# A nanobody on a tetratricopeptide repeat protein, mutation by mutation

Our target today is a tetratricopeptide repeat protein from Alphaproteobacteria, possibly one domain of a longer chain. Repeats of this family are built from pairs of helices, and they commonly serve as surfaces for holding other proteins.

Target sequence: MAGRKKLDLKREHRKSTRQLAVLNRDLAAKMILLASQTGDTSPLIQAVDALQKADELFSTESTPRELVEIRQALAETLHMLGKTQDDVEALEKSIESYRSAITLASLLGDDKMRNDLKKNYAKARDLLAKKSPNVSVLGAA

The site draws on two stretches of that chain. One runs from Ser59 to Arg71, and includes Ser62, Thr63, Pro64, Arg65 and Leu67. The other runs from Leu104 to Gly109, and includes Ser106, Leu107 and Leu108. Most of these residues lie in helices, while Ser62, Thr63 and Gly109 are in loops. So the surface is largely greasy, with serines at its edges and arginines close by.

The binder is a nanobody, a single antibody domain that reaches its target mainly through three loops, CDR1, CDR2 and CDR3. I number it straight along the chain, not by an antibody scheme.

Starting binder sequence: DVQLQESGGGLVQAGGSLRLSCAASGSILDFLIVGWWRQAPGKEREFVARILNDGDIKLADSVKGRFTISIDSAENTLALQMNRLKPEDTAVYYCFAFRGGAYWGQGTQVTVSS

Here is the predicted structure of the unmutated complex.
Amino acid sequence: MAGRKKLDLKREHRKSTRQLAVLNRDLAAKMILLASQTGDTSPLIQAVDALQKADELFSTESTPRELVEIRQALAETLHMLGKTQDDVEALEKSIESYRSAITLASLLGDDKMRNDLKKNYAKARDLLAKKSPNVSVLGAA
Amino acid sequence: DVQLQESGGGLVQAGGSLRLSCAASGSILDFLIVGWWRQAPGKEREFVARILNDGDIKLADSVKGRFTISIDSAENTLALQMNRLKPEDTAVYYCFAFRGGAYWGQGTQVTVSS
């Protein structure tokens, strides 16, 4: 009784965790779409929050490809938020999320995905350098 | 937390074979990705092979047809069978596993003499 019931509860917890992660991913997609349609960047703040929650929940209950997609979406959303609001902290977080996504794409052995992410990472890094010329954030020199 | 330990490296003549093993402190089947990377002196780490939790296998183009990756669930080990070795396969080989974060072994040296 105890062993079987414990296993059933563990399986239901994992299912609930995944469902919550999917809901947060889908919420972020809606907030990104809303920002795009209205030109208002305030929904991007909600998108970042939802993507961070999805990333935490997916880190143990996802496919690896889903996790790359979340980290890529997080990086892209932070890049846009940093660009539109001159937010250096958002750009720094974008770079961190790109690095994380690149690492995971590398573990997957997906060279196309890794290379595409590196291009976008470079754009975010270049933008940060333009907005903070006195701050050394350009990786190892 | 997760401990990975490689074994089976060494010196081998070109054309020879080696089998690498990676022991994990937890169940190897609980990871989303398990695999092998290698790093030659002065070069960046290079993807070799990985297995996903759904059983999907990928090998780098440079090792396809020569290397085979597998899991021995009874021994709780990840293996890399390396056949028809070439001098360019000389590297430190690292076992890796991913669940929540990436975990790496200490590495095992493989040296292929011409």

In the starting model, the binder's Leu32 and Ile33 in CDR1 lie against the target's Pro64, and Ile33 also reaches Leu108. In CDR2, Arg50 and Lys58 hydrogen-bond to the backbone of Leu108 and Gly109. In CDR3, Phe96 and Phe98 cover the leucines, helped by the framework residues Trp37, Phe47 and Trp104.

Every structure and every binding effect I describe is a computer's prediction, not a measurement. Whether any of these designs truly binds is unknown. Each variant is built on the working design, meaning the best one so far, and is compared with it.

1. The first variant carries L32Q in CDR1 and A102V in CDR3. Its binding to the target probably persists unchanged, so the starting design stays the working design. Leu32 packs against the target's Pro64; Gln32 makes only loose contact there and with neighbors from Phe58 to Leu67. Ala102 grazes Leu107, and Val102 packs against it properly. One plausible reading is that a greasy contact lost at 32 is offset by one gained at 102, but the pair can't prove it.

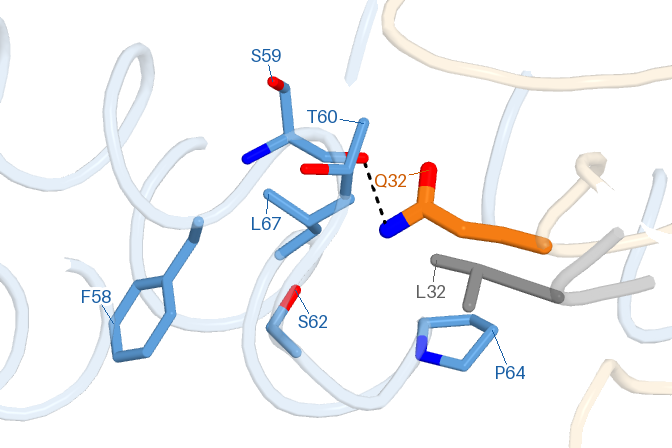
L32Q in close-up, with the old side chain in gray, the new one in orange and target residues Phe58, Ser59, Thr60, Ser62, Pro64 and Leu67 in blue. Here and below, any dashes link polar atoms that lie close in one sampled model; the text goes by what most predictions agree on, which may be fewer bonds.

2. Next come R50K and D56E, both in CDR2. Introduced into the working design, they produce a large predicted loss in binding to the target, and neither is kept. Arg50 packs on the target's Leu108 and hydrogen-bonds to its backbone, despite sitting near the like-charged Arg65. Asp56 has no steady partner. In the variant, the model can't place the binder with confidence, so there are no new contacts to read. Lysine keeps the positive charge, so if position 50 is responsible, charge alone is probably not what matters there.

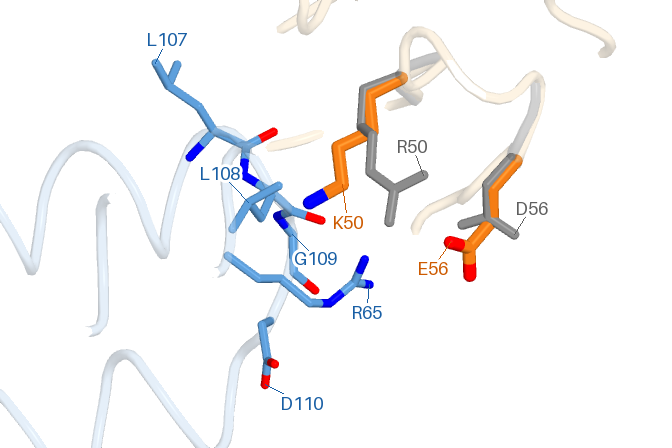
R50K and D56E, laid onto the earlier design's pose, near target residues Arg65, Leu107, Leu108, Gly109 and Asp110.

3. The third variant pairs L52K in CDR2 with R99H in CDR3. Predicted binding strength seems far lower than for the working design, which therefore stands. Before the change, Leu52 lightly touches the target's Pro64 and Leu108, and Arg99 lightly touches Thr60. Afterwards, the model offers no trustworthy placement. A charged lysine facing proline and leucine is a likely contributor, though R99H came along with it and could share the blame.

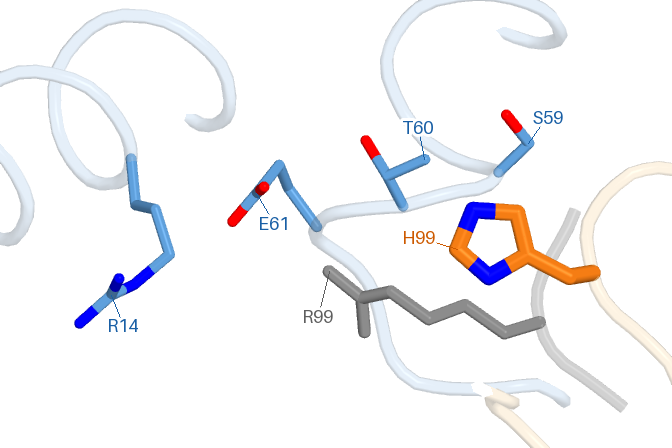
R99H in close-up, with target residues Arg14, Ser59, Thr60 and Glu61.

4. Now I33N in CDR1 with L52F in CDR2. I'd call this pair a clear loser for binding the target, as far as the model can tell, and the working design is unchanged. Ile33 packs on the target's Pro64 and Leu108, with Leu52 brushing the same two residues. The variant's placement is too uncertain to show what replaces those contacts. Asparagine is polar where isoleucine was greasy, which probably suits this patch poorly, but the larger ring at 52 may matter as well.

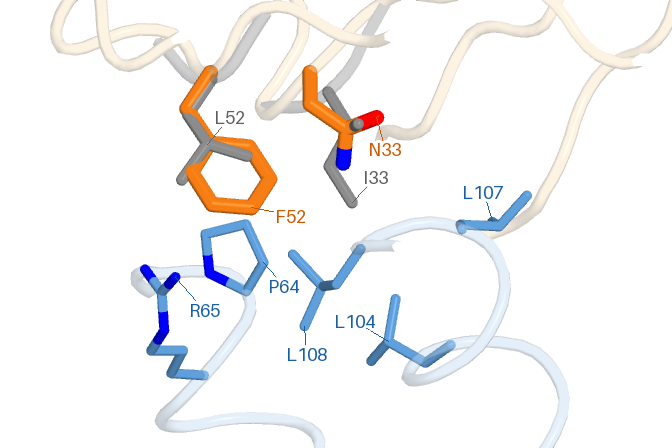
I33N and L52F, laid onto the earlier design's pose, near target residues Pro64, Arg65, Leu104, Leu107 and Leu108.

5. L52F appears again, this time with G100Y in CDR3. Model output for the pair: severely impaired binding to the target. Neither mutation goes forward. Leu52 has its light contacts with Pro64 and Leu108, and Gly100 lightly touches the target's Ser59 and Arg71. Once more the predicted complex loses its definition. Both mutations swap a smaller residue for a bulky aromatic one, so crowding is a fair guess, but nothing here says which position suffers.

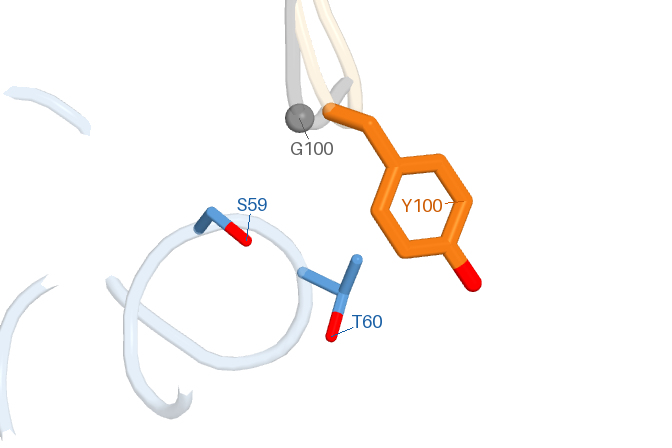
G100Y, laid onto the earlier design's pose, near target residues Ser59 and Thr60.

6. Here is a single mutation, F98Y, in CDR3. For this variant, predicted binding to the target probably improves, and plainly so; Tyr98 joins the working design. Phe98 packs on the target's Leu67, Leu104 and Leu107. Tyr98 still packs on Leu104 and Leu107, gives up its packing on Leu67, and gains a hydrogen bond to Arg71. Since nothing else changed, the effect belongs to this position. Tyrosine keeps the aromatic ring and adds a polar hydroxyl, which likely suits a spot where leucines sit beside an arginine.

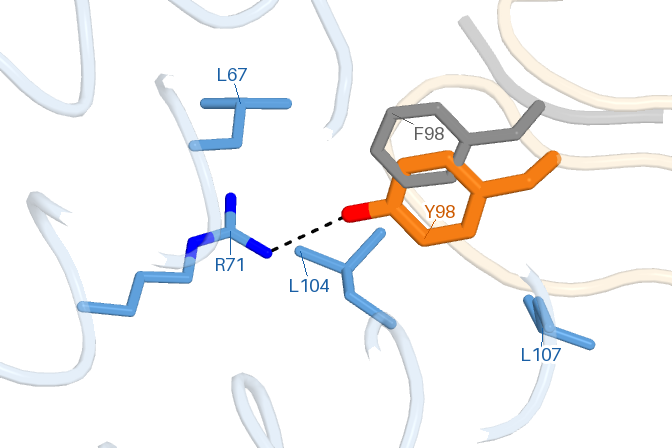
F98Y in close-up, with target residues Leu67, Arg71, Leu104 and Leu107.

7. Staying in CDR3, we take F96W and R99K. Introduced into the working design, they produce a large predicted loss in binding to the target, so both are dropped. Phe96 packs on the target's Leu107, and Arg99 packs on Thr60. The variant has no reliable pose to compare. Tryptophan is aromatic like phenylalanine but larger, so a tight fit around Leu107 might explain the result. Lysine at 99 keeps the charge, yet its share can't be separated out.

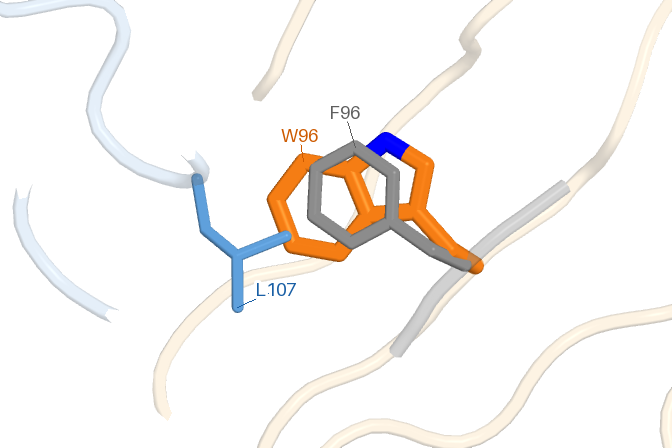
F96W in close-up, with target residue Leu107.

8. Then I33V in CDR1 and Y98E in CDR3. Predicted binding strength seems far lower than for the working design, which carries on as it was. Ile33 now packs on the target's Pro64, Leu107 and Leu108, while Tyr98 has its leucine contacts and its hydrogen bond to Arg71. The variant gives no dependable interface. Glutamate could in principle attract Arg71, but it brings a charge and no ring to the leucines, and that is probably a poor trade. Valine is only slightly smaller than isoleucine; its own effect stays unknown.

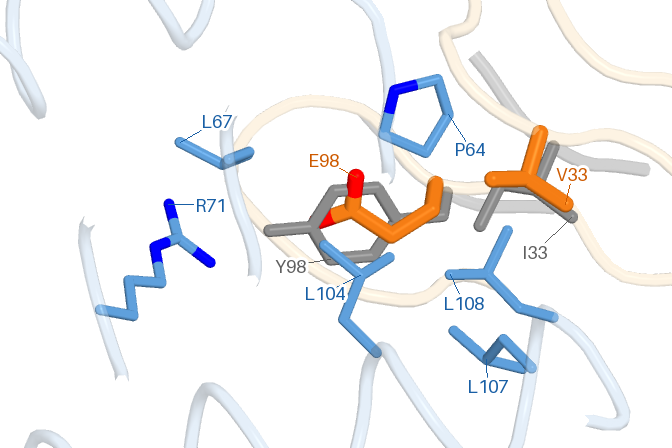
Y98E and I33V in close-up, with target residues Pro64, Leu67, Arg71, Leu104, Leu107 and Leu108.

9. R50I is a lone mutation in CDR2. I'd call it a heavy loser for binding the target, on the model's evidence, and Arg50 stays. That arginine packs on the target's Leu108 and hydrogen-bonds to its backbone, with Arg65 nearby. Isoleucine removes the positive charge beside Arg65, which might have sounded helpful, but the predicted complex falls apart. Isoleucine's side chain can't hydrogen-bond at all, so losing that link to Leu108 is the likeliest cost.

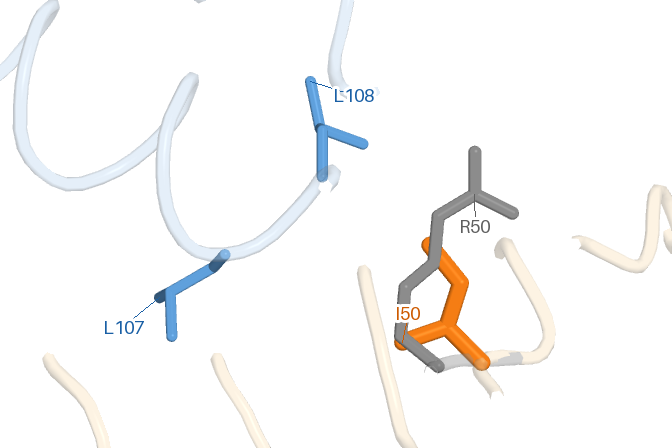
R50I in close-up, with target residues Leu107 and Leu108.

10. Next, K58L in CDR2 goes in with F96W in CDR3. Model output for the pair: severely impaired binding to the target. The working design keeps Lys58 and Phe96. Lys58 packs on the target's Gly109 and hydrogen-bonds to its backbone; Phe96 packs on Leu107. No confident arrangement survives in the variant. Leucine can't make the lysine's hydrogen bond, which may hurt, but F96W has now been present in two failures and may be the larger problem.

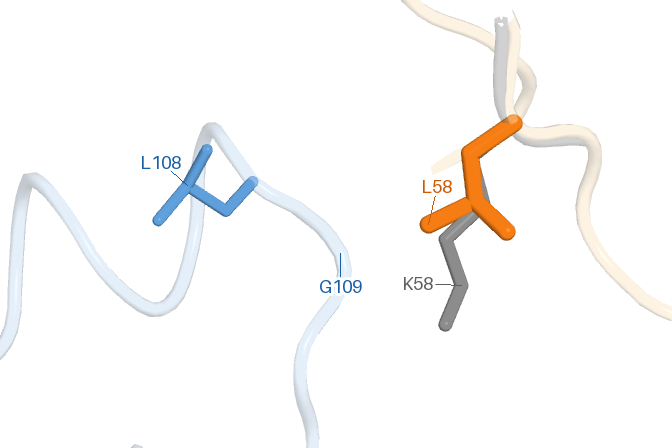
K58L, laid onto the earlier design's pose, near target residues Leu108 and Gly109.

11. Two CDR3 mutations follow, G100R and A102V. For this variant, predicted binding to the target probably improves, again plainly, and both enter the working design. Gly100 has no steady partner, whereas Arg100 packs on the target's Ser59 and hydrogen-bonds to it. Ala102 only grazes Leu107, and Val102 packs against it. A polar partner for serine and a greasy one for leucine both make chemical sense, but the gain belongs to the pair.

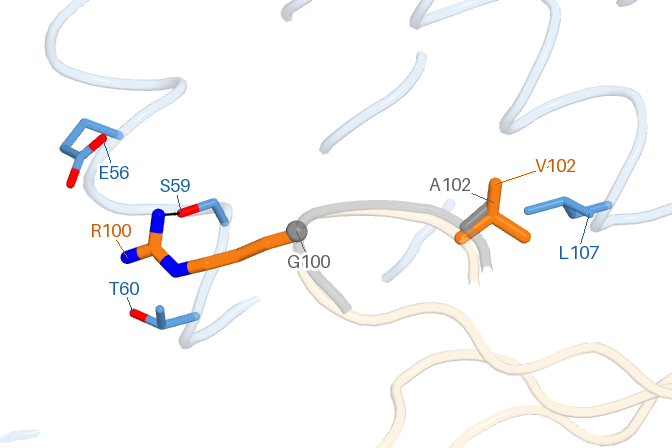
G100R and A102V in close-up, with target residues Glu56, Ser59, Thr60 and Leu107.

12. R100N revisits one of those positions by itself. Introduced into the working design, it produces no net change in predicted binding to the target, so Arg100 is retained. The arginine's packing and hydrogen bond to Ser59 give way to a light touch from Asn100. This suggests that the bond to Ser59 adds little on its own, perhaps because it sits at the polar edge of the site.

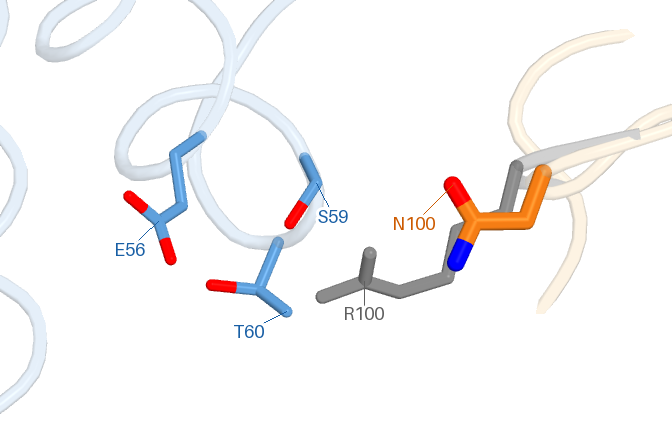
R100N in close-up, with target residues Glu56, Ser59 and Thr60.

13. Y98F and V102E, both in CDR3, go in together. Predicted binding strength seems plainly lower than for the working design, and neither is adopted. Phe98 regains its packing on the target's Leu67 and keeps Leu104 and Leu107, but the hydrogen bond to Arg71 is gone. Glu102 only skims Thr103 and Leu107, where Val102 had packed on Leu107. Ile33 picks up packing on Leu107, evidently not enough to compensate. An acid facing leucine and the missing bond are both reasonable suspects.

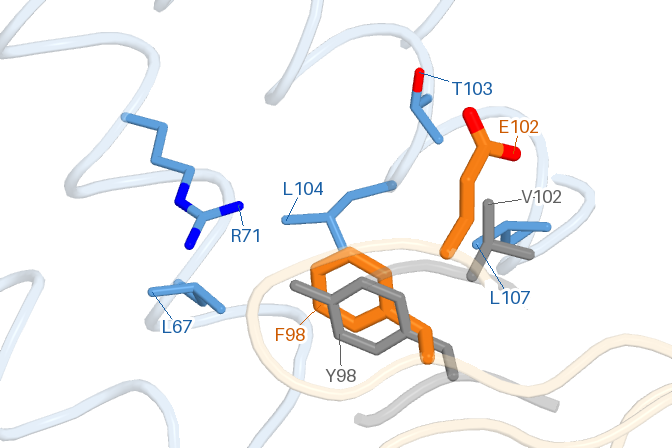
Y98F and V102E in close-up, with target residues Leu67, Arg71, Thr103, Leu104 and Leu107.

14. This variant has L52T in CDR2 and G101H in CDR3. I'd call the pair a winner for binding the target, by a plain margin in the prediction, and both are carried forward. Leu52 packs on the target's Leu108; Thr52 packs on Pro64 instead. His101, like Gly101 before it, has no steady contact. Nearby, Asp54 gains packing on Thr63, while Lys58 loses its hydrogen bond to the Gly109 backbone. These mixed changes don't really account for the gain, and the two mutations can't be ranked.

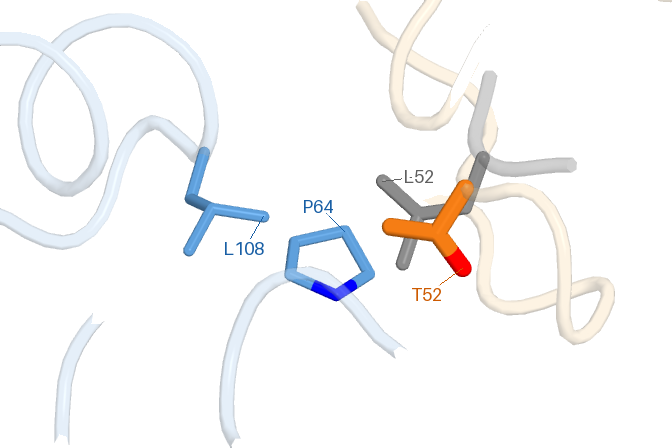
L52T in close-up, with target residues Pro64 and Leu108.

15. Finally, L32F in CDR1 joins Y98F in CDR3. Model output for the pair: severely impaired binding to the target, so the working design stands. Leu32 lightly touches Ser59, Ser62, Pro64 and Leu67, while Phe32 packs on Ser59, Thr60, Pro64 and Leu67. Phe98 holds on to Leu104 and Leu107 but loses the hydrogen bond to Arg71. That loss probably contributes, yet the added packing at 32 makes so large a drop surprising, and the contacts don't fully explain it.

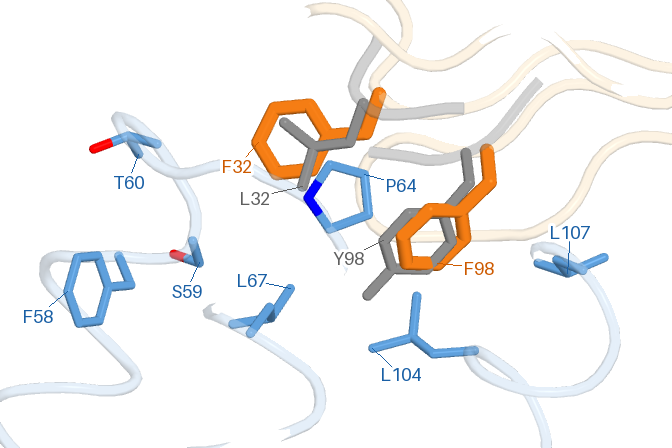
L32F and Y98F in close-up, with target residues Phe58, Ser59, Thr60, Pro64, Leu67, Leu104 and Leu107.

The best design overall is therefore the one that came out of the fourteenth variant. It differs from the start by L52T, F98Y, G100R, G101H and A102V, and its predicted binding is far better than the starting design's, with a confidently modelled interface.

Final binder sequence: DVQLQESGGGLVQAGGSLRLSCAASGSILDFLIVGWWRQAPGKEREFVARITNDGDIKLADSVKGRFTISIDSAENTLALQMNRLKPEDTAVYYCFAYRRHVYWGQGTQVTVSS

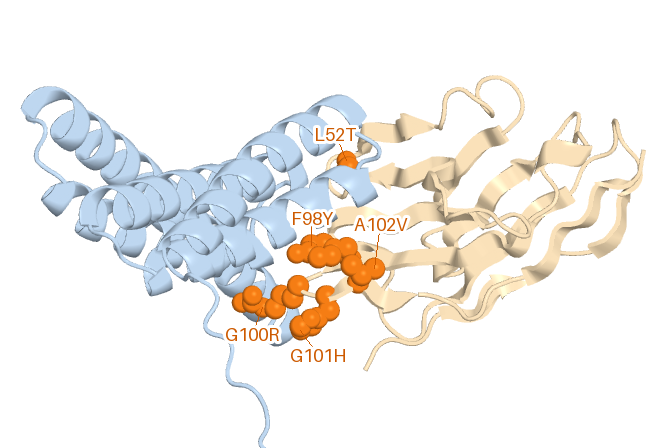
The whole final complex, with the target in pale blue, the binder in pale orange and the side chains that differ from the start as orange spheres.

So what does this target want from a binder? The predictions favor a greasy, aromatic core over Leu104, Leu107 and Leu108, with a few well-placed polar groups around it.

Position 98 gives the clearest lesson. Tyrosine beats phenylalanine when tested alone, pairing ring contacts on the leucines with a hydrogen bond to Arg71. Both later returns to phenylalanine sit in weaker variants, though each had a companion. Glutamate there also fails, in company with I33V.

Position 50 wants arginine. Isoleucine alone is predicted to be ruinous, and lysine fares no better alongside D56E, so a positive charge by itself doesn't seem to be enough.

Other advice is more tentative, because the mutations came in pairs. Phenylalanine at 96, against Leu107, looks worth keeping, since both variants with tryptophan fail. Isoleucine at 33 looks worth keeping too, as do lysine at 58 and arginine at 99. At 102, a small greasy valine is a sensible choice against Leu107, and an acid is a doubtful one. At 52, threonine appears in a winning pair, whereas lysine and phenylalanine appear only in failures.

The edge near Ser59 is more forgiving. Arginine and asparagine at 100 come out level, while tyrosine there was part of a failed pair. At 32, glutamine is tolerated alongside A102V, but phenylalanine features in a heavy loss despite its extra contacts.

That last case is a good one to remember: more contact is not always better predicted binding. On this site, the predictions favor keeping the arginine at 50 and the tyrosine at 98, and being wary of extra bulk or charge against the leucines.